The site on this archaeal 16S rRNA aminocarboxypropyltransferase poses a mixed chemical problem. A helix rich in charged and polar residues runs beside loops carrying proline, leucine and phenylalanine. A binder, here an antibody Fv, has to cover nonpolar surface while compensating any polar groups it takes away from water. All structures and binding effects below are computed predictions, and however reasonable they look, none has been measured.

Target sequence: MKLYAYRVGEDDPKKCTSMVLKRHGLLLILRRMSEIPKRSLVLNPESVTLLMPSDRVFAERYGLTVIDSSWKRSNRIFHVIKRGLHRKLPPLVAVNPINYGRIGFLSSAEALAAALYILGYPSEAEELLSKFKWGPNFLKVNRNALEEYRSSF

Starting design: VH: QVQLVQSGAEVKKPGSSVKVSCKASGYETTSGAFSWVRQAPGQGLEYLGYILTLLGLANYNEKFKGRVTITADKSTSTAYMELSSLRSEDTAVYYCARKYKEKKDSPKFLVWGQGTMVTVSS VL: DVVMTQSPLSLPVTLGQPASISCRSSQSFSQSNGEQNLNWFQQRPGQSPRRLIYKASKLDSGVPDRFSGSGSGTDFTLKISRVEAEDVGVYYCMQTFQFQPTFGQGTKLEIK

This is the structural model for those sequences.
Amino acid sequence: MKLYAYRVGEDDPKKCTSMVLKRHGLLLILRRMSEIPKRSLVLNPESVTLLMPSDRVFAERYGLTVIDSSWKRSNRIFHVIKRGLHRKLPPLVAVNPINYGRIGFLSSAEALAAALYILGYPSEAEELLSKFKWGPNFLKVNRNALEEYRSSF
Amino acid sequence: QVQLVQSGAEVKKPGSSVKVSCKASGYETTSGAFSWVRQAPGQGLEYLGYILTLLGLANYNEKFKGRVTITADKSTSTAYMELSSLRSEDTAVYYCARKYKEKKDSPKFLVWGQGTMVTVSS
Amino acid sequence: DVVMTQSPLSLPVTLGQPASISCRSSQSFSQSNGEQNLNWFQQRPGQSPRRLIYKASKLDSGVPDRFSGSGSGTDFTLKISRVEAEDVGVYYCMQTFQFQPTFGQGTKLEIK
């Protein structure tokens, strides 16, 4: 499955989880909004549509995109991006060092891993998270909730 | 062995609230959402909403204009449906339902509660 | 909201004969992933509903194989190959494509 991150802003690339994944060859960085594949799944916390296991077909064919914004107004960027099929993740517990224990404040790596898990790719989610010392804990904390979500739909 | 047991029948006045419980017993390891459905006398089935207990994620039929609240207690495997600002047309049997799956590739089961009659009259 | 429309609303059938119930949605399901999250339920007189079919065509556990489901997009069908006396009741379709499930009006199956 192709993974993309649309990076907005000029943050230090060594601090973002999407750049770590790029360096491991696990995703492609998009610089322009027009580069987001038209039919990719776009993870957007402002979407009214939840990501469903049945969305797997779109992700397999067109890819999965996360929006990696470093700007104060990152919520505003989600309102202007029109490309792709926008989906919201269910409320999951962050384990990244910045937002540890907070519900819904996922890093890009956690968001992609949660999406992969929901779409039926738990091994790929584990591989992606393995690139971070804290990463394996994400599924340890959230696995039962993710399994409940998958079995409900 | 899997059962959903609902609270008993209730008679309510217009404008009041009702809270119906649905306790699950039996196999729990991969169970799905608790769903709530009602059926007015002589009428069809009407979906109210559901809750995913581990996520705390609830979803409601918008026809109720925020009058319905669905909650759950993980420790007791019990879901609750509360309907407020009751009207006479809310008189119905209220059902809970839950999906079970024993194994990854097993057939899915959908289990229903026995129903709870709620009568709204002055 | 997705409106589910069943036909017929009343279905008198002779024992041993086939029966067919139609369900149409106001919105096409082809946009989600090709999977058809449509369910069929049976409610016998005085009983709680029972699911017969899920994902348009898959039999639920313990459901006799004389029941079958088909369809895609906006049009779905429940078939009973040979109606038995125990099949009397009301049949409902239900969609679950967005977390806003909706039921059809119901089809009352009766023996002539």
């Amino acid at each position: 499955m192709k993974l993309y991150a649309y990076r907005v802003g000029e943050d230090d690339p060594k601090k973002c989880t999407s750049m770590v994944l790029k360096r491991h060859g696990l995703l492609l960085i998009l610089r322009r909004m027009s580069e987001i594949p038209k039919r990719s799944l776009v993870l957007n916390p402002e979407s009214v549509t939840l990501l469903m296991p049945s969305d797997r077909v779109f992700a397999e064919r067109y890819g999965l995109t996360v929006i990696d914004s470093s700007w104060k107004r990152s919520n505003r960027i989600f309102h202007v991006i029109k490309r792709g099929l926008h989906r919201k993740l269910p409320p999951l517990v962050a384990v990244n060092p910045i937002n540890y224990g907070r519900i819904g404040f996922l890093s890009s790596a956690e968001a992609l891993a949660a999406a992969l898990y929901i779409l039926g790719y738990p091994s790929e989610a584990e591989e992606l998270l393995s690139k971070f010392k804290w990463g394996p804990n994400f599924l340890k904390v959230n696995r039962n909730a993710l399994e409940e979500y998958r079995s409900s739909f | 062995q899997v059962q959903l047991v609902q609270s008993g029948a209730e008679v309510k006045k217009p404008g009041s609230s009702v809270k119906v419980s649905c306790k699950a017993s039996g196999y729990e390891t991969t169970s799905g959402a608790f769903s709530w459905v009602r059926q007015a006398p002589g009428q069809g089935l009407e979906y109210l909403g559901y809750i995913l207990t581990l996520l705390g994620l609830a979803n409601y039929n918008e026809k109720f204009k925020g009058r319905v609240t669905i909650t759950a207690d993980k420790s007791t495997s019990t879901a609750y449906m509360e309907l407020s600002s009751l009207r006479s047309e809310d008189t119905a049997v209220y059902y809970c339902a839950r999906k079970y799956k024993e194994k990854k590739d097993s057939p899915k089961f959908l289990v229903w509660g026995q129903g709870t009659m709620v009568t709204v009259s002055s | 909201d997705v409106v589910m429309t069943q036909s017929p609303l009343s279905l008198p059938v002779t024992l041993g004969q086939p029966a067919s119930i139609s369900c149409r949605s106001s919105q096409s399901f082809s946009q989600s992933n090709g999977e058809q999250n449509l369910n069929w339920f049976q409610q016998r007189p005085g009983q709680s509903p029972r699911r017969l079919i899920y994902k348009a065509s898959k039999l639920d556990s313990g459901v006799p194989d004389r029941f079958s489901g088909s369809g895609s997009g906006t049009d779905f069908t429940l078939k009973i190959s040979r109606v038995e006396a125990e099949d009397v009741g009301v049949y409902y379709c239900m969609q679950t494509f967005q977390f806003q499930p909706t039921f059809g009006q119901g089809t009352k199956l009766e023996i002539k």

Binder residues are marked HC (heavy chain) or LC (light chain), and unmarked residues belong to the target. Numbering is sequential along each chain and follows no antibody scheme. The starting design is the current lead until a variant improves on it.

## Trial 1

HC T30M + HC L55D is a much poorer predicted binder than the starting design. HC L55 lies against P90, P91, A145 and Y149, while HC T30 has no stable contact. The variant cannot be placed reliably on the target. Burying a carboxylate among these largely nonpolar residues is a likely cost, although the substitutions are not tested separately.

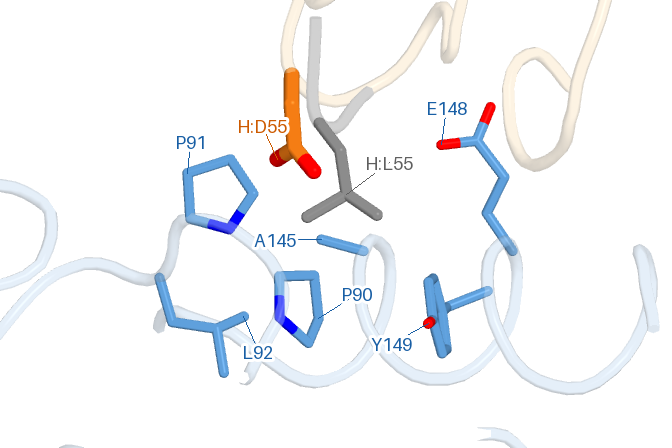
HC L55D overlaid on the earlier pose near P90, P91, A145 and Y149, with the old side chain gray, the new one orange and target residues blue. Each close-up shows one of several predicted models, with close polar atoms joined by dashes; the text goes by what most predictions agree on, which may be fewer bonds.

## Trial 2

With HC L54G + HC P107G, computed binding goes down sharply. HC L54, in CDR-H2, covers N144, A145 and E148 on the helix, and HC P107, in CDR-H3, makes no lasting contact. No dependable complex emerges. Glycine removes the leucine's packing surface, and both substitutions may loosen their loops.

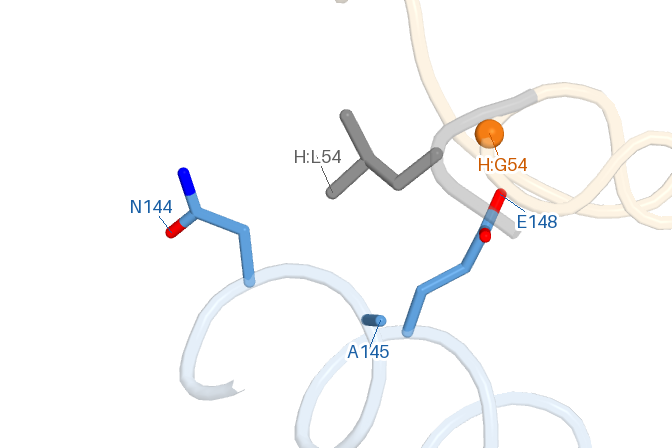
HC L54G beside target N144, A145 and E148.

## Trial 3

HC A33P + HC F34L + HC L52F + HC L54A is predicted to impair binding severely. In the current lead, the HC A33 backbone hydrogen-bonds to S152, HC L52 rests on E148, Y149 and F153, and HC F34 has no steady partner. The variant's placement is uncertain. Proline could disturb the backbone bond, phenylalanine could crowd the helix, and alanine would cover less of it than HC L54 does.

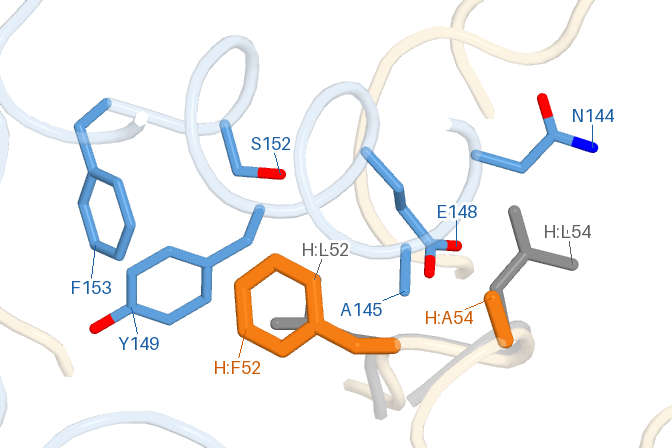
HC L52F and HC L54A with target N144, A145, E148, Y149 and F153.

## Trial 4

HC S31N + HC Y50R + LC N33S + LC T96A leaves computed binding about unchanged, so the starting design stays. HC Y50 lies against F153, whereas the arginine contacts S152 and hydrogen-bonds to its backbone. HC L52 also trades F153 for S152. The LC N33 contact with S54 disappears, and HC N31 and LC A96 only graze the target. Gains and losses may roughly cancel.

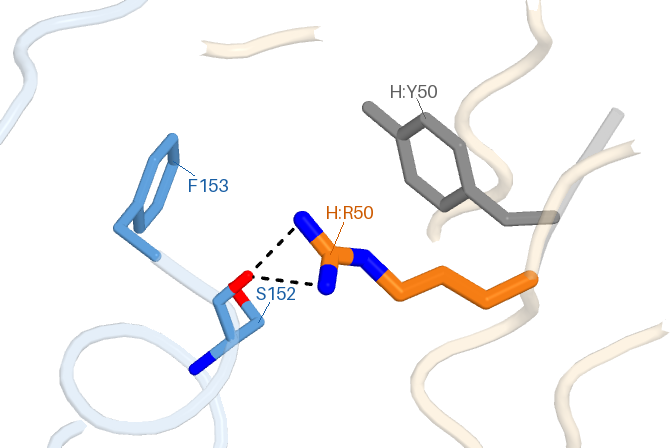
HC Y50R beside target S152 and F153.

## Trial 5

LC Q31R + LC P101R is a better predicted binder and becomes the current lead. Neither original residue has a stable contact, nor does LC R31, but LC R101 in CDR-L3 hydrogen-bonds to the S152 backbone. The binder shifts: HC L52 gains S152 and HC L57 gains L50, while HC Y50 and HC L52 leave F153 and LC N33 leaves S54. Arginine suits the exposed carbonyls at a helix end, which may explain the gain.

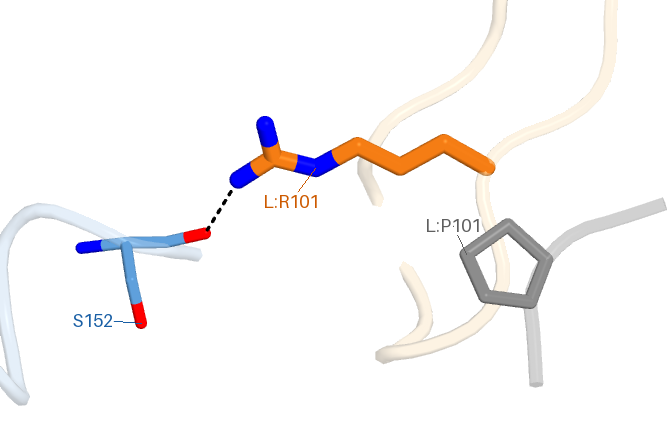
LC P101R beside target S152.

## Trial 6

Computed binding goes down with HC L54S + LC N33D. The serine keeps the backbone hydrogen bond to E148 and adds a side-chain bond, but loses the leucine's packing against N144, A145 and E148. LC D33 forms a salt bridge with R56, and HC K99 bonds to the S151 backbone. These polar gains apparently fail to repay the lost nonpolar cover.

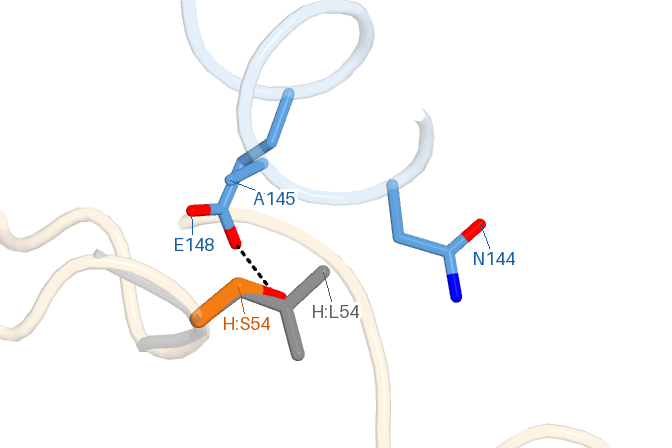
HC L54S with target N144, A145 and E148.

## Trial 7

HC Y50T + HC L52S + HC L55T + LC F99Y is a far poorer predicted binder. In the current lead, HC Y50 only brushes S152, but HC L52 and HC L55 both meet Y149, and LC F99 contacts L50, M52, Y149 and F153. The variant has no reliable pose. Smaller, more polar CDR-H2 residues probably leave this patch poorly covered, and the tyrosine hydroxyl may be hard to bury.

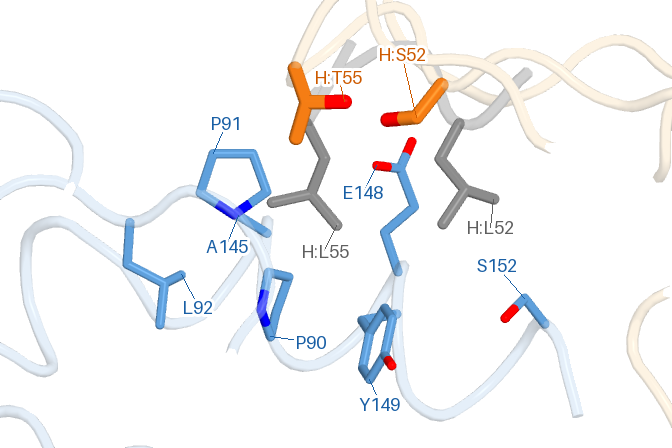
HC L55T and HC L52S overlaid on the earlier pose near P90, P91, E148, Y149 and S152.

## Trial 8

HC L54R + HC L55M + LC Q98I + LC R101H is predicted to impair binding greatly. It replaces the adjacent leucines over A145 and the arginine that reaches the S152 backbone, along with LC Q98, which only skims target M52. With no trustworthy structure, the cause remains open. Histidine may be too short for the backbone bond, and the longer CDR-H2 side chains may fit less well than leucine.

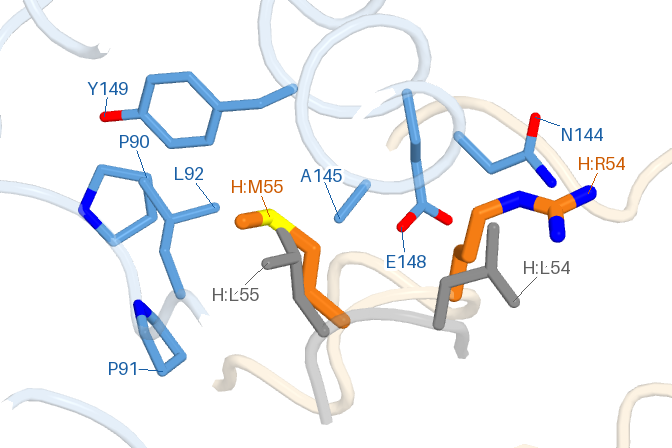
HC L55M and HC L54R with target P90, P91, N144, A145 and E148.

## Trial 9

HC L54G + HC K99G is a poorer predicted binder. HC G54 retains the backbone bond to E148 but has no side chain to cover the helix, and HC G99 loses a faint contact with S151. Nearby, HC T53 loses its side-chain bond to E148 and HC L55 leaves P90. This suggests that HC L54 also helps to seat its neighbors.

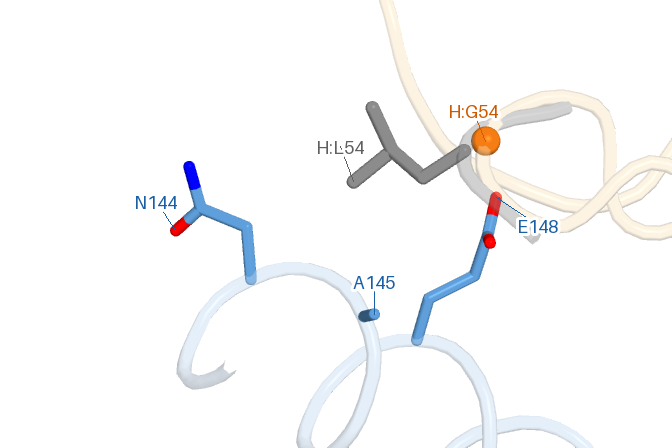
HC L54G near target N144, A145 and E148.

## Trial 10

With HC L57V + LC N37F, computed binding goes down. The shorter valine contacts P91 in place of L50 and Y149. The phenylalanine cannot make the LC N37 hydrogen bond to the F153 backbone and scarcely reaches S54. LC F99 also loses Y149. New contacts from HC K99 to S151 and from LC F97 to S54 seem insufficient to compensate.

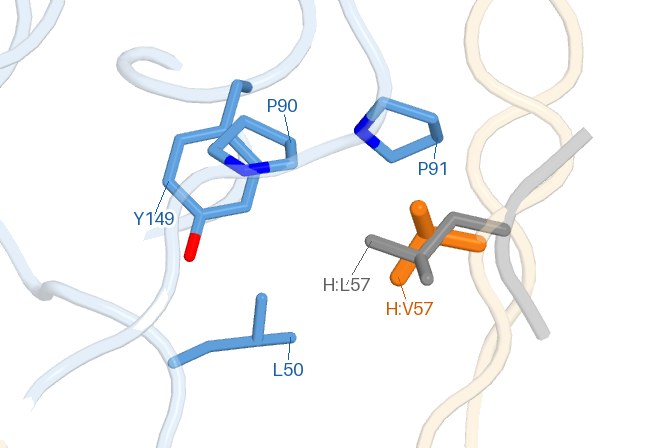
HC L57V with target L50, P90, P91 and Y149.

## Trial 11

LC N33D + LC F97L is predicted to improve binding, and both substitutions join the current lead. Neither position holds a steady target contact before or after, and the R56 salt bridge of trial 6 is absent. LC Q98 now settles against target M52. The contacts explain little here, and the effect may be indirect.

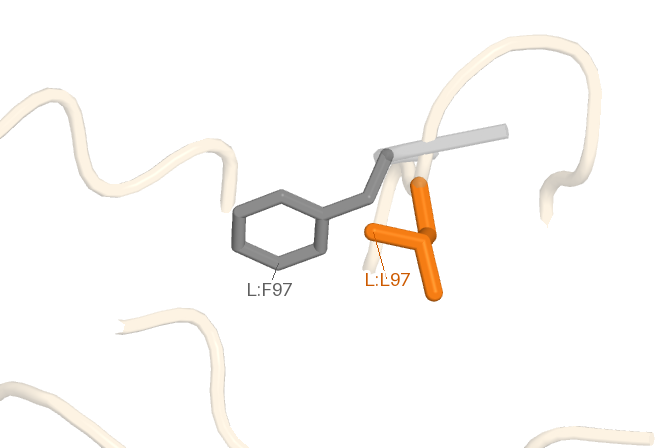
LC F97L, with no target residue close enough to draw.

## Trial 12

Computed binding drops steeply with HC T53P + HC L54I + HC L55G + LC F99Y. In the current lead, HC T53, HC L54 and HC L55 all hydrogen-bond to E148 through their backbones, and LC F99 covers L50, M52 and F153. No convincing pose is found. Proline lacks threonine's amide hydrogen and hydroxyl, and glycine cannot fill the space by P90 and P91, so the CDR-H2 grip plausibly fails.

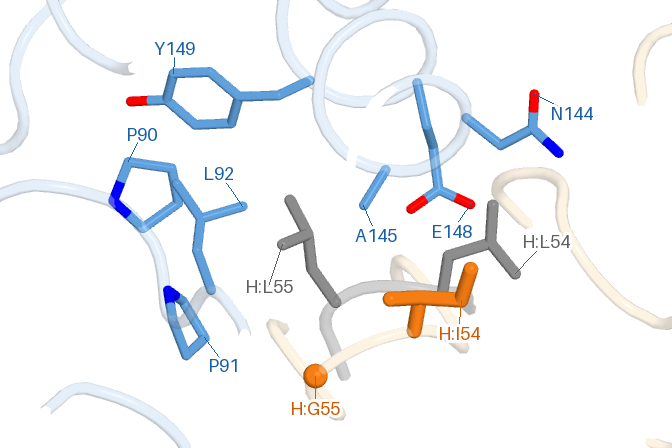
HC L55G and HC L54I overlaid on the earlier pose near P90, P91, A145, E148 and Y149.

## Trial 13

HC L52F + LC R31L + LC N37A + LC R101Y is a much poorer predicted binder. In the current lead, LC R31 rests on S54, LC N37 bonds to the F153 backbone and LC R101 to that of S152. The new contacts cannot be assigned with confidence. Losing these donors is a plausible cause, as is crowding where HC L52 meets E148, Y149 and S152.

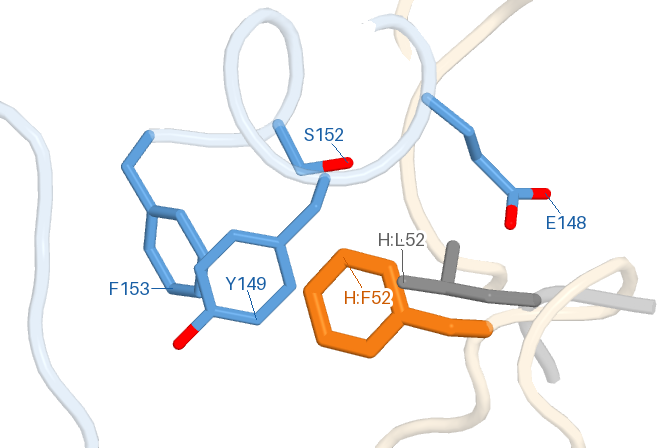
HC L52F with target E148, Y149, S152 and F153.

## Trial 14

HC L52V + HC K108R + LC R31Y + LC F99R is predicted to impair binding heavily. The variant finds no well-defined position. Arginine would bring charge to the nonpolar L50, M52 and F153 surface under LC F99, and valine has less reach along the helix than HC L52. The changes at LC R31, on S54, and HC K108, just grazing S151, may also contribute.

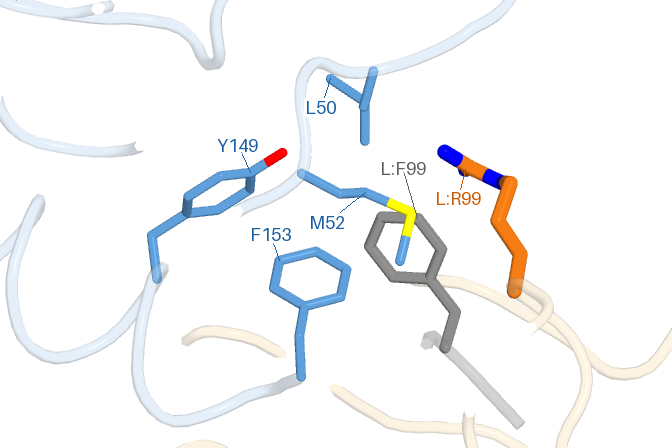
LC F99R with target L50, M52, Y149 and F153.

## Trial 15

Computed binding goes up with HC T30I + HC L52M + LC S32P + LC F99L, which becomes the current lead. HC I30 meets E147, where threonine has no stable contact. HC M52 keeps E148, Y149 and S152 and extends to F153. LC P32 turns a glancing contact with V57 into packing against V57 and F58, while LC L99 retains only F153.

The binder shifts, so that HC A33 bonds to S152 and HC K104 reaches E147, though close to the like charge of R143. HC L57 leaves Y149, and LC N37 and LC R101 lose their bonds to the target backbone. The added nonpolar contact may outweigh these losses, but no single substitution can be credited.

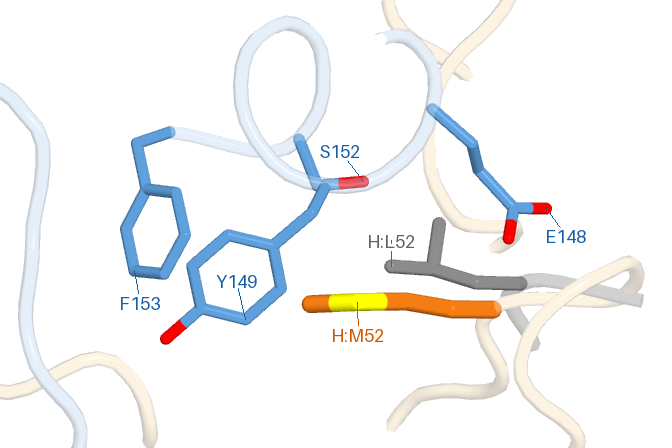
HC L52M with target E148, Y149, S152 and F153.

## Trial 16

HC T53H + HC K99Y + HC K108Y + LC P32L is a far poorer predicted binder. Histidine keeps the backbone bond to E148 but loses threonine's side-chain bond. Both lysines contact F153 in the current lead, and neither tyrosine does: HC Y99 brushes S151, while HC Y108 lies on E147 and S151 and hydrogen-bonds to E147. LC L32 gives up V57 and F58.

In the shifted pose, HC K101 replaces HC K104 in a salt bridge with E147, and LC R101 bonds to S152 as HC A33 lets go. As in trial 6, new polar contacts appear not to offset lost packing.

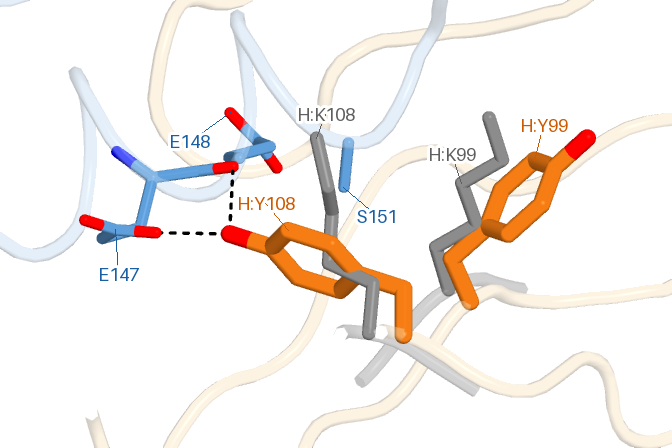
HC K108Y and HC K99Y near E147, E148 and S151, with the old binder overlaid on the new pose.

## Trial 17

With HC S31Y + HC M52G + HC K104Y + LC L99V, computed binding goes down sharply. HC S31 is marginal in the current lead, but HC M52 spans E148, Y149, S152 and F153, HC K104 pairs with E147, and LC L99 contacts F153. The variant cannot be positioned reliably. Reduced cover of F153 and removal of the salt bridge are likely costs.

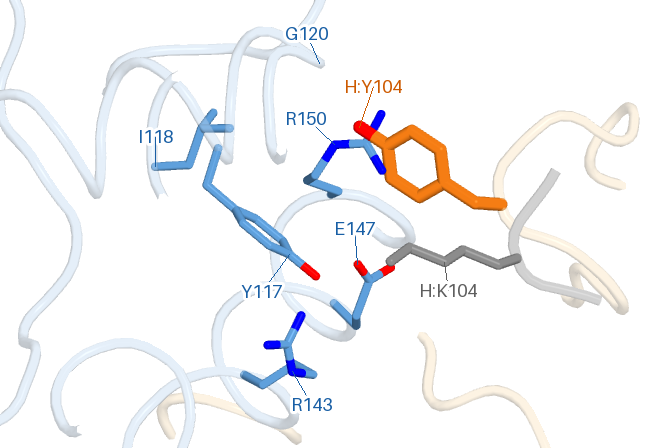
HC K104Y overlaid on the earlier pose near Y117, R143, E147 and R150.

## The resulting design

The best design comes from trial 15 and is a far better predicted binder than the start, with a confidently modelled interface. It carries HC T30I + HC L52M + LC Q31R + LC S32P + LC N33D + LC F97L + LC F99L + LC P101R.

Final design: VH: QVQLVQSGAEVKKPGSSVKVSCKASGYETISGAFSWVRQAPGQGLEYLGYIMTLLGLANYNEKFKGRVTITADKSTSTAYMELSSLRSEDTAVYYCARKYKEKKDSPKFLVWGQGTMVTVSS VL: DVVMTQSPLSLPVTLGQPASISCRSSQSFSRPDGEQNLNWFQQRPGQSPRRLIYKASKLDSGVPDRFSGSGSGTDFTLKISRVEAEDVGVYYCMQTLQLQRTFGQGTKLEIK

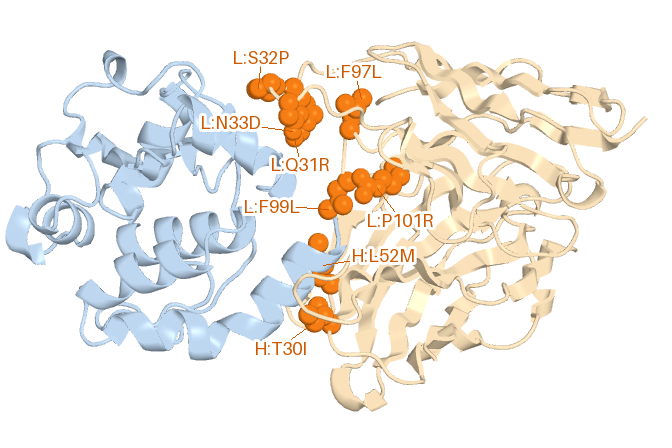
The whole final complex, with the target pale blue, the binder pale orange and side chains that differ from the start as orange spheres.

## What this target wants

The predictions favor a CDR-H2 that combines hydrogen bonding with aliphatic packing, although every trial changes several residues and individual preferences are inferred. E148 is held by the loop's backbone and the HC T53 hydroxyl. HC L54 covers the helix, HC L55 fills the space among P90, P91, A145 and Y149, and HC L57 reaches L50 and P91. At HC position 52, leucine or the flexible methionine fits.

Around this core, the favored design surrounds F153 with HC M52, LC L99, HC K99 and HC K108. It places compact, nonpolar LC P32 on V57 and F58, LC R31 on S54, and HC I30 and the positive HC K104 on E147. Arginine at LC position 101 is present in every improved design, although its hydrogen bond depends on the pose.

The predictions disfavor variants that shrink the CDR-H2 leucines or make them polar, replace HC T53, put phenylalanine at HC position 52, or bring a hydroxyl or charge to LC position 99. They favor preserving nonpolar cover of the helix over trading it for extra hydrogen bonds or salt bridges.